# Fitting a nanobody to a bacterial hydrogenase maturation protease

This site on a bacterial hydrogenase maturation protease poses a mixed chemical problem. Strand backbone that can form hydrogen bonds lies beside hydrophobic side chains and acidic residues, so a binder has to cover greasy surface without leaving buried polar groups unpaired. All structures and outcomes here are computational predictions, and real binding may differ.

Target sequence: MMTSSPIGILGVGNLLLSDEGFGVHFIRYLNRRYTLPDQVAILDGGTSGIMLAPFIEDVRLLYVIDTVAVDAEPGSIHCFSEDDVRAGNIQARMSPHQVGLLEILDICRLRDKAPERVRMITVVPADLSTGIDLSARLRPKLAEVMATLTDLLAGENVFPQVKETVSRA

Starting nanobody: EVQLVESGGGLVQPGRSLTLSCAASGFLFRLKIYGWYRQAPGKQRELVAAIVLDFTEYADSVKGRFTISRDNAKNSIYLQMNSLRPEDTALYYCARSNNMTSLDFDVWGQGTQVTVSS

A model of the two together, with the target as the first chain:
Amino acid sequence: MMTSSPIGILGVGNLLLSDEGFGVHFIRYLNRRYTLPDQVAILDGGTSGIMLAPFIEDVRLLYVIDTVAVDAEPGSIHCFSEDDVRAGNIQARMSPHQVGLLEILDICRLRDKAPERVRMITVVPADLSTGIDLSARLRPKLAEVMATLTDLLAGENVFPQVKETVSRA
Amino acid sequence: EVQLVESGGGLVQPGRSLTLSCAASGFLFRLKIYGWYRQAPGKQRELVAAIVLDFTEYADSVKGRFTISRDNAKNSIYLQMNSLRPEDTALYYCARSNNMTSLDFDVWGQGTQVTVSS
């Protein structure tokens, strides 16, 4: 309890398939609006898989932002532990990102470098057509997922600070 | 509190070399992206080089002359500047981001002056 826990926030997804890019859009949203404490590292996993293993191996707590293909309302938010995903406790197909992530986690575990805890924060997509923007249904979910993440981080005594910015995009 | 402290600047003659150092404090040194920027008087700040893990990028004006590197054991980033030219004269800044794929740096050092003149 004398040292801060290393925390990773990973966004995954395909930015070119509308809502499937939700995890990547969330990382951009987070960067634009919040400053994170030094014990937190952030990775946009939609751009480089080669960084995933080094990223995962250096953190104790890993939060993954992604979409999920469960039979539920588009835009609904579903949180899973690693055990939930592995045991098939979720009732839907895993995305290609989740399958790849589990494979990397297995390799990390063989090396005794896997995180102590993995939490998936996922959103059911509304639109998977070709496009670089989130659907109108999912855009407001960025703030809702941020609220969920903030609550989880508060349990670890970590508090993102809202940026004071007037810059235009 | 994260701090970046640059050192190694100075006055040198054209064609000579300098090594800049940046000592970084804080957690997760390995999982950050670092950059060297420079700003000459009256100019906009420009990226010189960036490093994340083993991947590096360079501005075209310094390719082949400058090398960015880091030492994870010493929490330090370096810029080796060879074949210096008068146009390399600038205040050089070390910078860092928590996001390994973003050049939107949020922590900056105070800068170290490099002056190249006869």
């Amino acid at each position: 309890m004398m040292t801060s826990s290393p925390i990773g926030i990973l966004g995954v997804g395909n930015l070119l398939l509308s809502d499937e890019g939700f995890g990547v859009h969330f990382i951009r949203y987070l960067n634009r609006r919040y400053t994170l404490p030094d014990q937190v590292a952030i990775l946009d996993g939609g751009t480089s898989g080669i960084m995933l293993a080094p990223f995962i191996e250096d953190v104790r707590l890993l939060y993954v932002i992604d979409t999920v293909a469960v039979d539920a309302e588009p835009g609904s938010i579903h949180c899973f532990s690693e055990d939930d995903v592995r045991a098939g406790n979720i009732q839907a197909r895993m995305s290609p990102h989740q399958v790849g992530l589990l494979e990397i986690l297995d390799i990390c575990r063989l090396r005794d470098k896997a995180p102590e805890r993995v939490r998936m924060i996922t959103v059911v997509p509304a639109d998977l057509s070709t496009g670089i923007d989130l659907s109108a249904r999912l855009r407001p979910k960025l703030a809702e997922v941020m609220a969920t993440l903030t609550d989880l981080l508060a349990g670890e005594n970590v508090f993102p600070q809202v940026k004071e910015t007037v810059s235009r995009a | 509190e994260v701090q970046l402290v640059e050192s190694g600047g100075g006055l040198v003659q054209p064609g000579r070399s300098l090594t800049l150092s940046c000592a970084a404090s804080g957690f997760l040194f390995r999982l950050k992206i670092y950059g060297w920027y420079r700003q000459a008087p009256g100019k906009q700040r420009e990226l010189v080089a960036a490093i994340v893990l083993d991947f590096t990028e360079y501005a075209d004006s310094v390719k082949g002359r400058f090398t960015i590197s880091r030492d994870n054991a010493k929490n330090s980033i370096y810029l080796q500047m060879n074949s210096l030219r008068p146009e390399d004269t600038a205040l050089y800044y070390c910078a860092r981001s928590n996001n390994m794929t973003s050049l939107d740096f949020d922590v900056w050092g105070q800068g170290t002056q490099v002056t190249v003149s006869s």

Numbering runs sequentially along each chain rather than following an antibody scheme. Every substitution is in the binder, and each variant is made from, and compared with, the best design so far.

## 1. Gly26→Leu + Phe27→Val

Computed binding is essentially unchanged, and the starting design stays. In CDR1, Leu26 only grazes target Asp38, as glycine does. Val27 still rests against target Asp38 and Gln39, but loses phenylalanine's contact with Ser4 and the backbone hydrogen bond to Asp38. An aromatic ring therefore seems dispensable here.

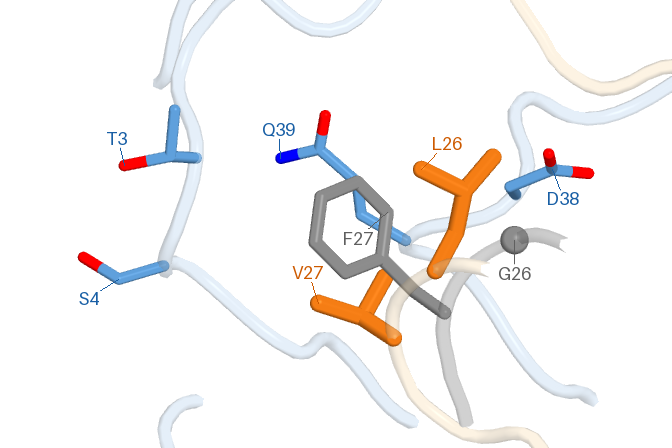
Phe27→Val and Gly26→Leu near target Ser4, Asp38 and Gln39, with old side chains gray, new ones orange and target residues blue. Only one of the repeated predictions is pictured each time, with dashes for its possible hydrogen bonds; the discussion ignores those that don't recur across predictions.

## 2. Tyr34→Ala + Asn99→Val + Thr101→Asn

This variant is a large predicted loss and is dropped. Beforehand, CDR3 residues Asn99 and Thr101 touch target Ile42 and Asp44 respectively, while binder Tyr34 has no stable target contact. The variant cannot be placed reliably, so contacts cannot identify the cause. Removing the bulky tyrosine might weaken support for the binder's loops.

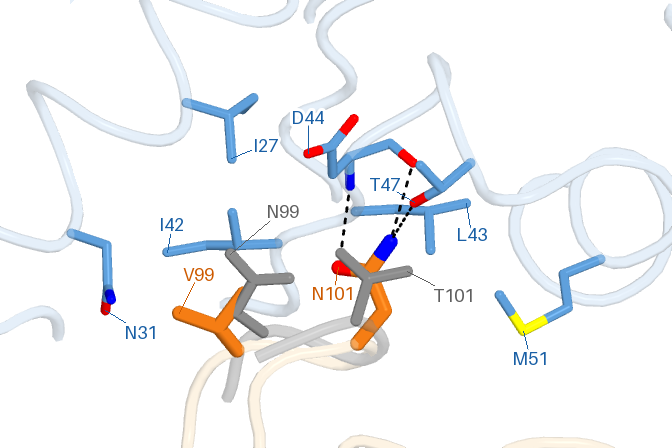
Thr101→Asn and Asn99→Val with target Asn31, Ile42, Asp44 and Thr47.

## 3. Ile33→Ser + Asn99→Ile

Predicted affinity is lower, so neither is kept. Ile99 retains the contact with target Ile42 and adds Asn31, but neighboring binder Asn98 loses its hydrogen bonds to the backbone of target Leu36 and Val40. Binder position 33 has no lasting target contact in either form, so any effect there is probably indirect.

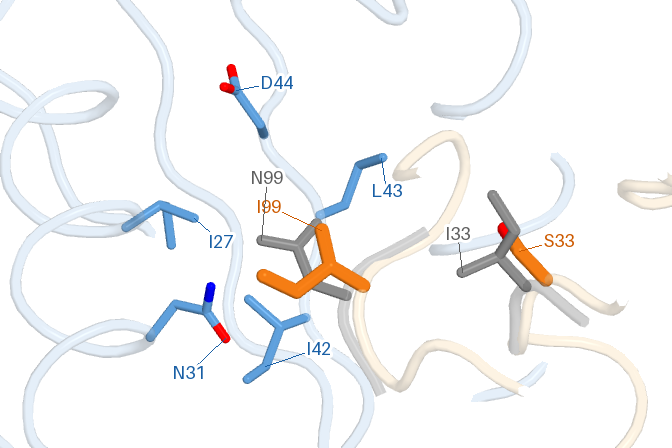
Asn99→Ile and Ile33→Ser with target Ile27, Asn31 and Ile42.

## 4. Lys32→Asn + Arg96→Tyr

The calculation strongly disfavors this pair. In the starting binder, Lys32 in CDR1 and Arg96 in CDR3 both form salt bridges with target Asp38, and Lys32 also hydrogen-bonds to the backbone of target Asp38 and Val40. The variant has no dependable bound arrangement, plausibly because neutral replacements leave that carboxylate without its positive partners.

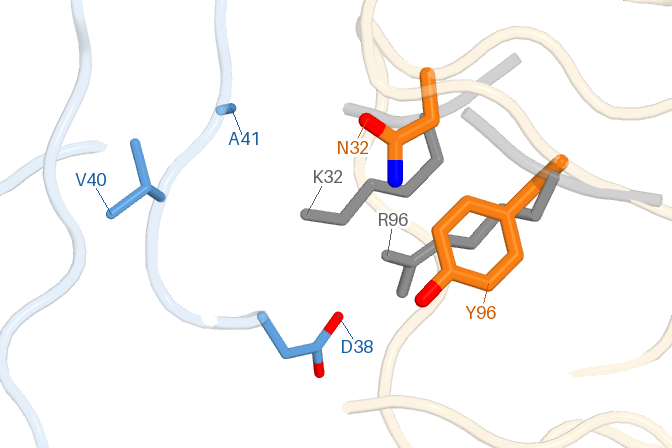
Lys32→Asn and Arg96→Tyr, laid onto the earlier design's pose, beside target Asp38, Val40 and Ala41.

## 5. Arg30→Leu + Phe55→Leu

Computed binding goes down sharply, and the binder's placement becomes uncertain. Leucine cannot reproduce the salt bridge from binder Arg30 to target Asp58. In CDR2, it also offers less surface than the Phe55 ring that lies against target Ile50. Either change could be responsible.

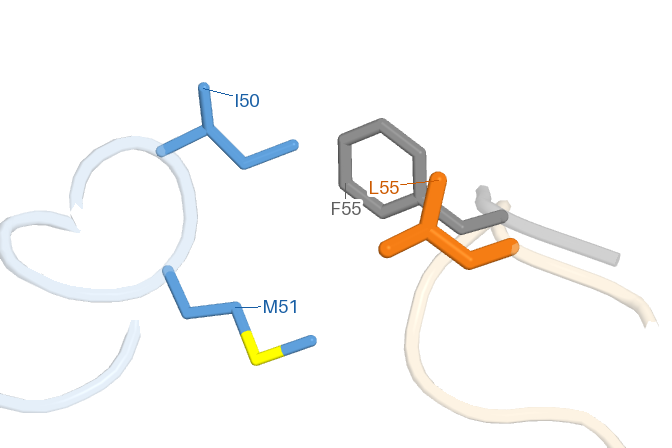
Phe55→Leu beside target Ile50 and Met51.

## 6. Arg30→Lys + Met100→Val

These substitutions are predicted to be severely damaging, with no trustworthy complex to inspect. Binder Met100 normally pairs its backbone with target Ile42 and lays its side chain against target Leu43, Met51 and Phe55. A short, branched valine may not span that patch. Lys30 preserves the charge facing target Asp58, but its different reach could also matter.

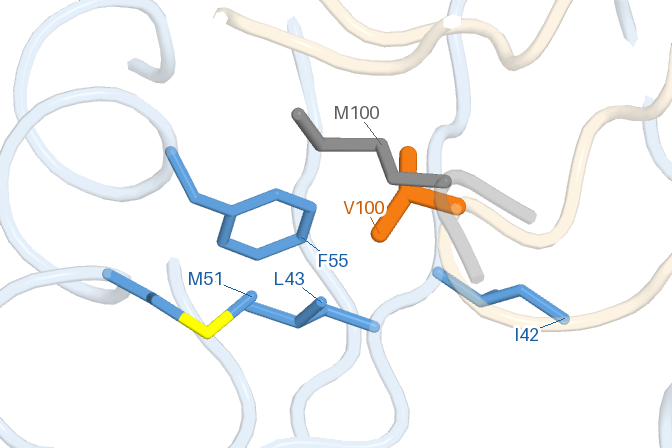
Met100→Val with target Ile42, Leu43, Met51 and Phe55.

## 7. Leu28→Arg + Phe55→Val + Asn99→Glu

Another large predicted loss leaves the starting design in place. Binder Leu28 originally sits against target Pro6, Gln39 and Val40, binder Phe55 against target Ile50, and binder Asn99 against target Ile42. The variant brings charges to two largely hydrophobic contacts and shrinks the side chain at the other. All are plausible costs, but the modelled placement is too uncertain to separate them.

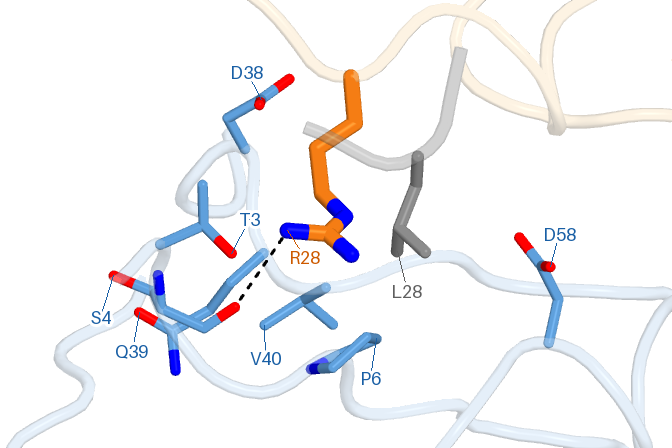
Leu28→Arg near target Pro6, Gln39, Val40 and Asp58.

## 8. Phe27→Leu + Asn98→Gln + Asn99→Val

Computed binding goes up, making this the best design so far. The longer Gln98 keeps the hydrogen bonds to the backbone of target Leu36 and Val40, adds one to Pro37, and lies against Leu36 and Ile42, though its backbone pairing with Ile42 is lost. Val99 touches target Asn31 as well as Ile42. Leu27 preserves the contacts with target Asp38 and Gln39 but releases Ser4.

A closer CDR3 fit may explain the gain, although no substitution is isolated. Since Asn99→Val also appears in variant 2, it seems unlikely to explain that loss alone.

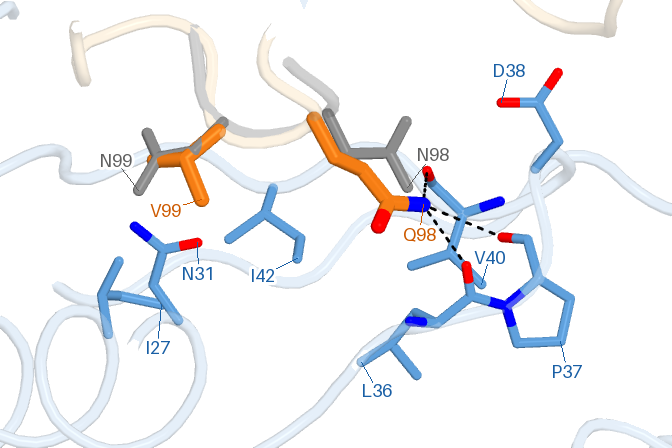
Asn98→Gln and Asn99→Val with target Asn31, Leu36, Pro37, Val40 and Ile42.

## 9. Asp54→Glu + Arg96→Lys

The pair is predicted to be advantageous, and both are carried forward. Lys96 keeps arginine's salt bridge to target Asp38, while binder position 54 makes no steady contact either way, so the direct contacts do not explain the gain.

Nearby, binder Gln98 exchanges hydrogen bonds to the backbone of target Pro37 and Val40 for bonds to target Asn31 and the backbone of target Tyr34. Binder Val99 also reaches target Ile27, suggesting that CDR3 settles differently.

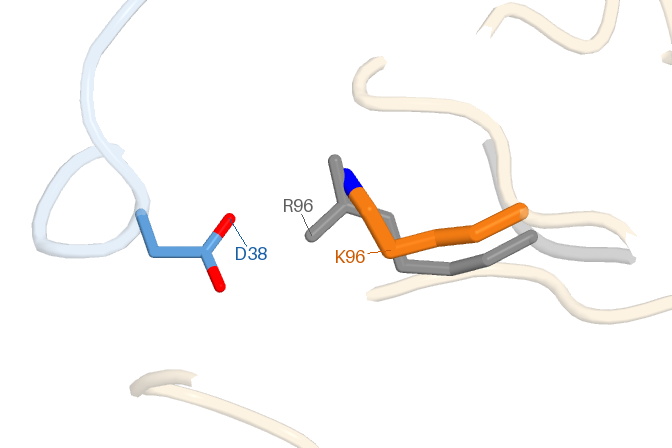
Arg96→Lys beside target Asp38.

## 10. Lys96→Glu + Thr101→Ser

Predicted affinity is much lower, and the variant is discarded. Glu96 loses the salt bridge to target Asp38, and binder Lys32 loses its bridge too. Repulsion between carboxylates is a likely cause. The smaller Ser101 may contribute: threonine at this stage rests on target Met51, whereas serine only brushes target Leu43, Asp44, Thr47 and Ser48.

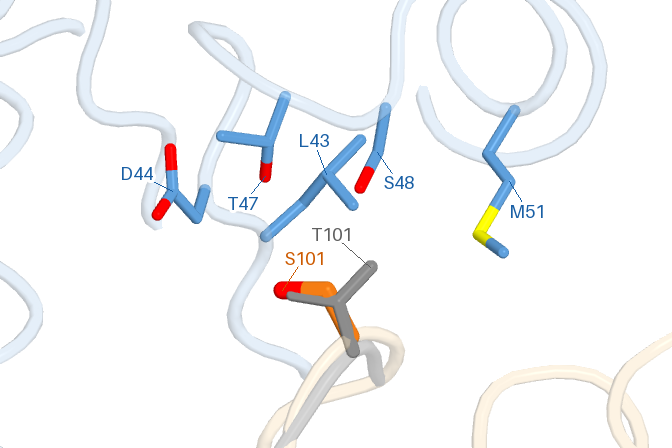
Thr101→Ser with target Leu43, Asp44, Thr47, Ser48 and Met51.

## 11. Gly26→Leu + Val99→Ile + Ser102→Asp

This combination is disfavored by the calculation and is not retained. Ile99 touches the same target residues as valine, and Asp102, like serine, only skims target Asn31. Leu26 now presses against target Asp38, which loses its salt bridges to binder Lys32 and Lys96. Those losses probably matter, though which substitution causes them is unclear.

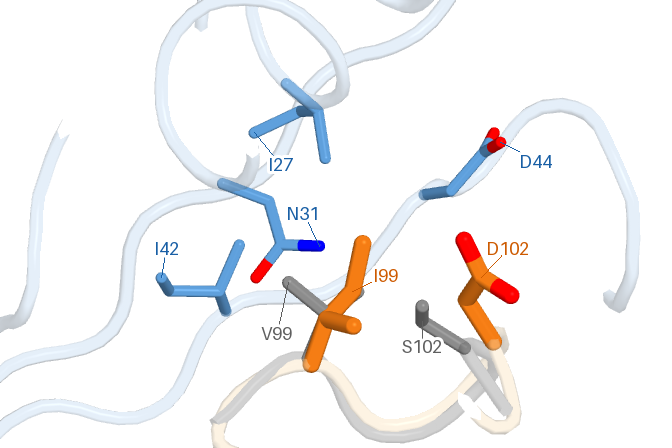
Val99→Ile and Ser102→Asp near target Ile27, Asn31, Ile42 and Asp44.

## 12. Ile33→Pro + Thr101→Asn

The result is a predicted gain and becomes the best design so far. Asn101 leaves threonine's contact with target Met51 to lie against Leu43 and Asp44. It hydrogen-bonds to the backbone of target Asp44 and Thr47 and to the Thr47 side chain, a setting that suits an amide able to both donate and accept.

Pro33, like isoleucine, makes no stable target contact, but may shape CDR1, where Leu28 shifts from target Gln39 to Asp58 and Val59. Variant 2 also contains Thr101→Asn, so this substitution does not guarantee a gain.

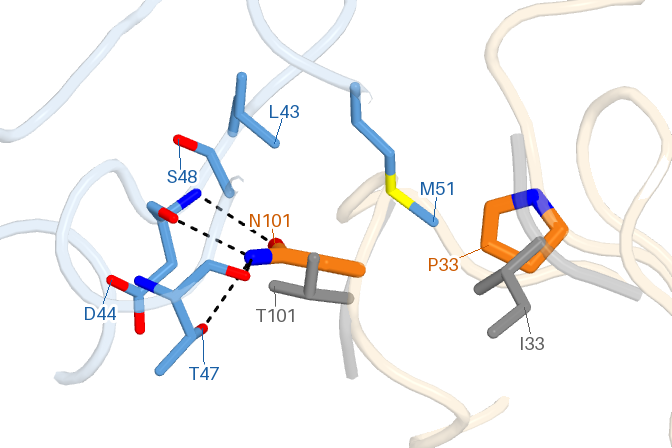
Thr101→Asn and Ile33→Pro with target Leu43, Asp44, Thr47 and Met51.

## 13. Leu27→Ile + Leu53→Thr + Val99→Leu

Computed binding drops steeply, and none is kept. Ile27 adds a contact with target Pro6, and Leu99 adds target Ile27 and Leu43. However, the smaller, polar Thr53 loses leucine's hold on target Met51 and Pro54, and binder Gln98 no longer packs against target Ile42. The lost CDR2 contact may outweigh the additions.

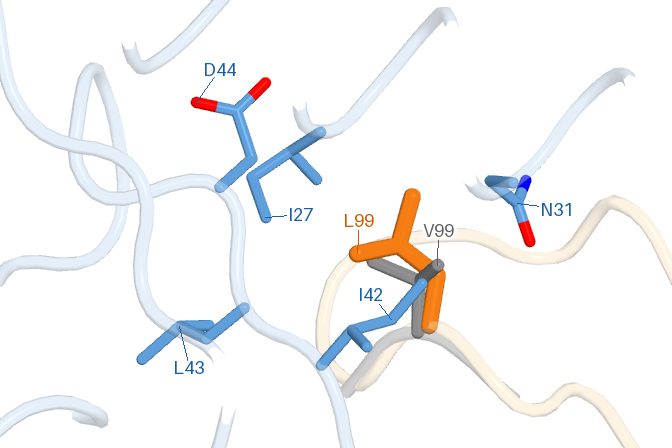
Val99→Leu with target Ile27, Asn31, Ile42 and Leu43.

## 14. Lys96→Arg + Gln98→Trp + Asn101→Asp

This set is predicted to be highly damaging and is discarded. Arg96 maintains the salt bridge to target Asp38. Trp98 covers the target loop from Thr35 to Asp38, but gives up glutamine's hydrogen bonds to target Asn31, Tyr34 and Leu36. Asp101 loses the bonds to target Thr47 and puts a negative charge beside target Asp44. Extra packing apparently cannot compensate for the poorer polar match.

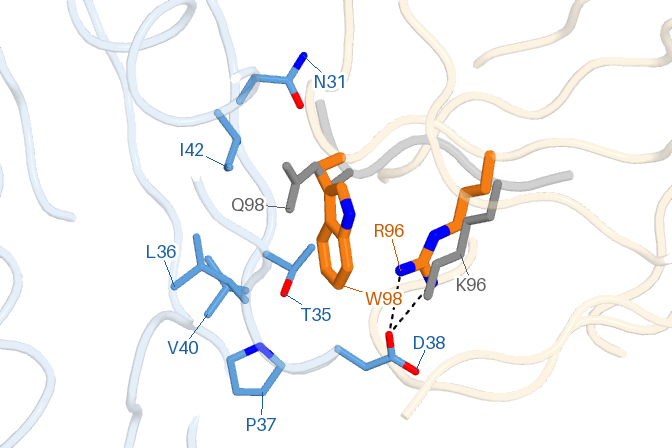
Gln98→Trp and Lys96→Arg near target Asn31, Thr35, Leu36, Pro37 and Asp38.

## 15. Gly26→Arg + Val52→Leu

The pair is predicted to be tolerated, without a clear gain, so the best design so far stays. Arg26 has no steady partner, even though glycine here grazes target Asp38. Leu52 turns valine's glancing contact with target Met51 into fuller packing, with no evident net benefit.

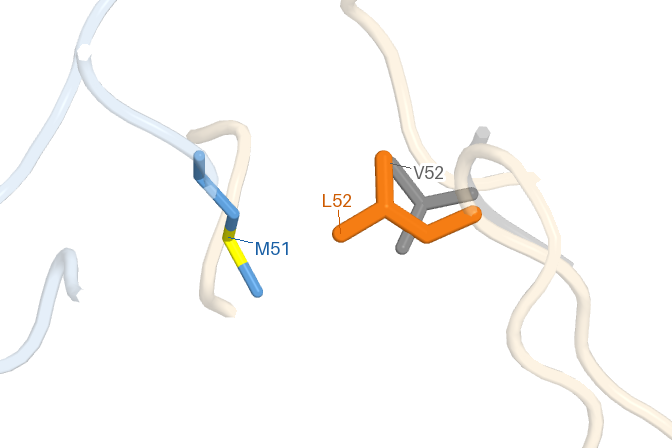
Val52→Leu beside target Met51.

## The resulting design

Variant 12 is the best overall, with much higher predicted affinity than the start and a confidently modelled interface. It carries Phe27→Leu + Ile33→Pro + Asp54→Glu + Arg96→Lys + Asn98→Gln + Asn99→Val + Thr101→Asn.

Final sequence: EVQLVESGGGLVQPGRSLTLSCAASGLLFRLKPYGWYRQAPGKQRELVAAIVLEFTEYADSVKGRFTISRDNAKNSIYLQMNSLRPEDTALYYCAKSQVMNSLDFDVWGQGTQVTVSS

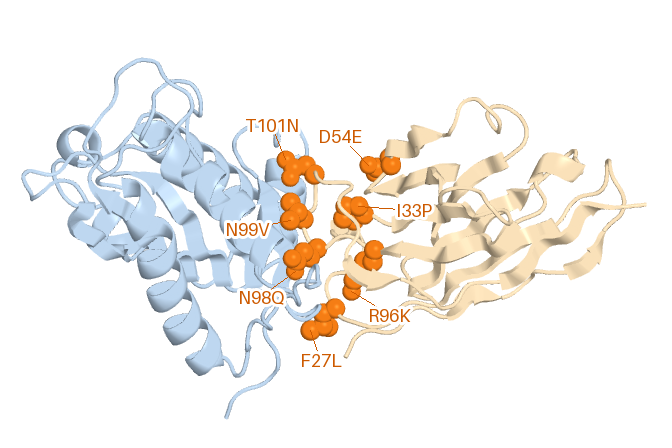
The final complex, with the target pale blue, the binder pale orange and side chains that differ from the start as orange spheres.

## What this target wants from a binder

Because the substitutions come in groups, individual preferences are inferences. The predictions favor a CDR3 that pairs its backbone with target Ile42, with amides at binder positions 98 and 101 to hydrogen-bond on either side. Between them, the favored design has a compact Val99 and a long, hydrophobic Met100 reaching target Leu43, Met51 and Phe55.

They also favor positive side chains at binder positions 32 and 96 facing target Asp38, and Arg30 facing target Asp58. Binder Leu28, Leu31, Leu53 and Phe55 supply the surrounding hydrophobic packing, while positions 26, 27 and 52 appear more permissive.

Variants are disfavored when they introduce acids into CDR3, remove the salt bridges, or shrink the hydrophobic side chains at binder positions 53, 55 or 100. Added bulk does not appear to repay lost hydrogen bonds or charge pairs.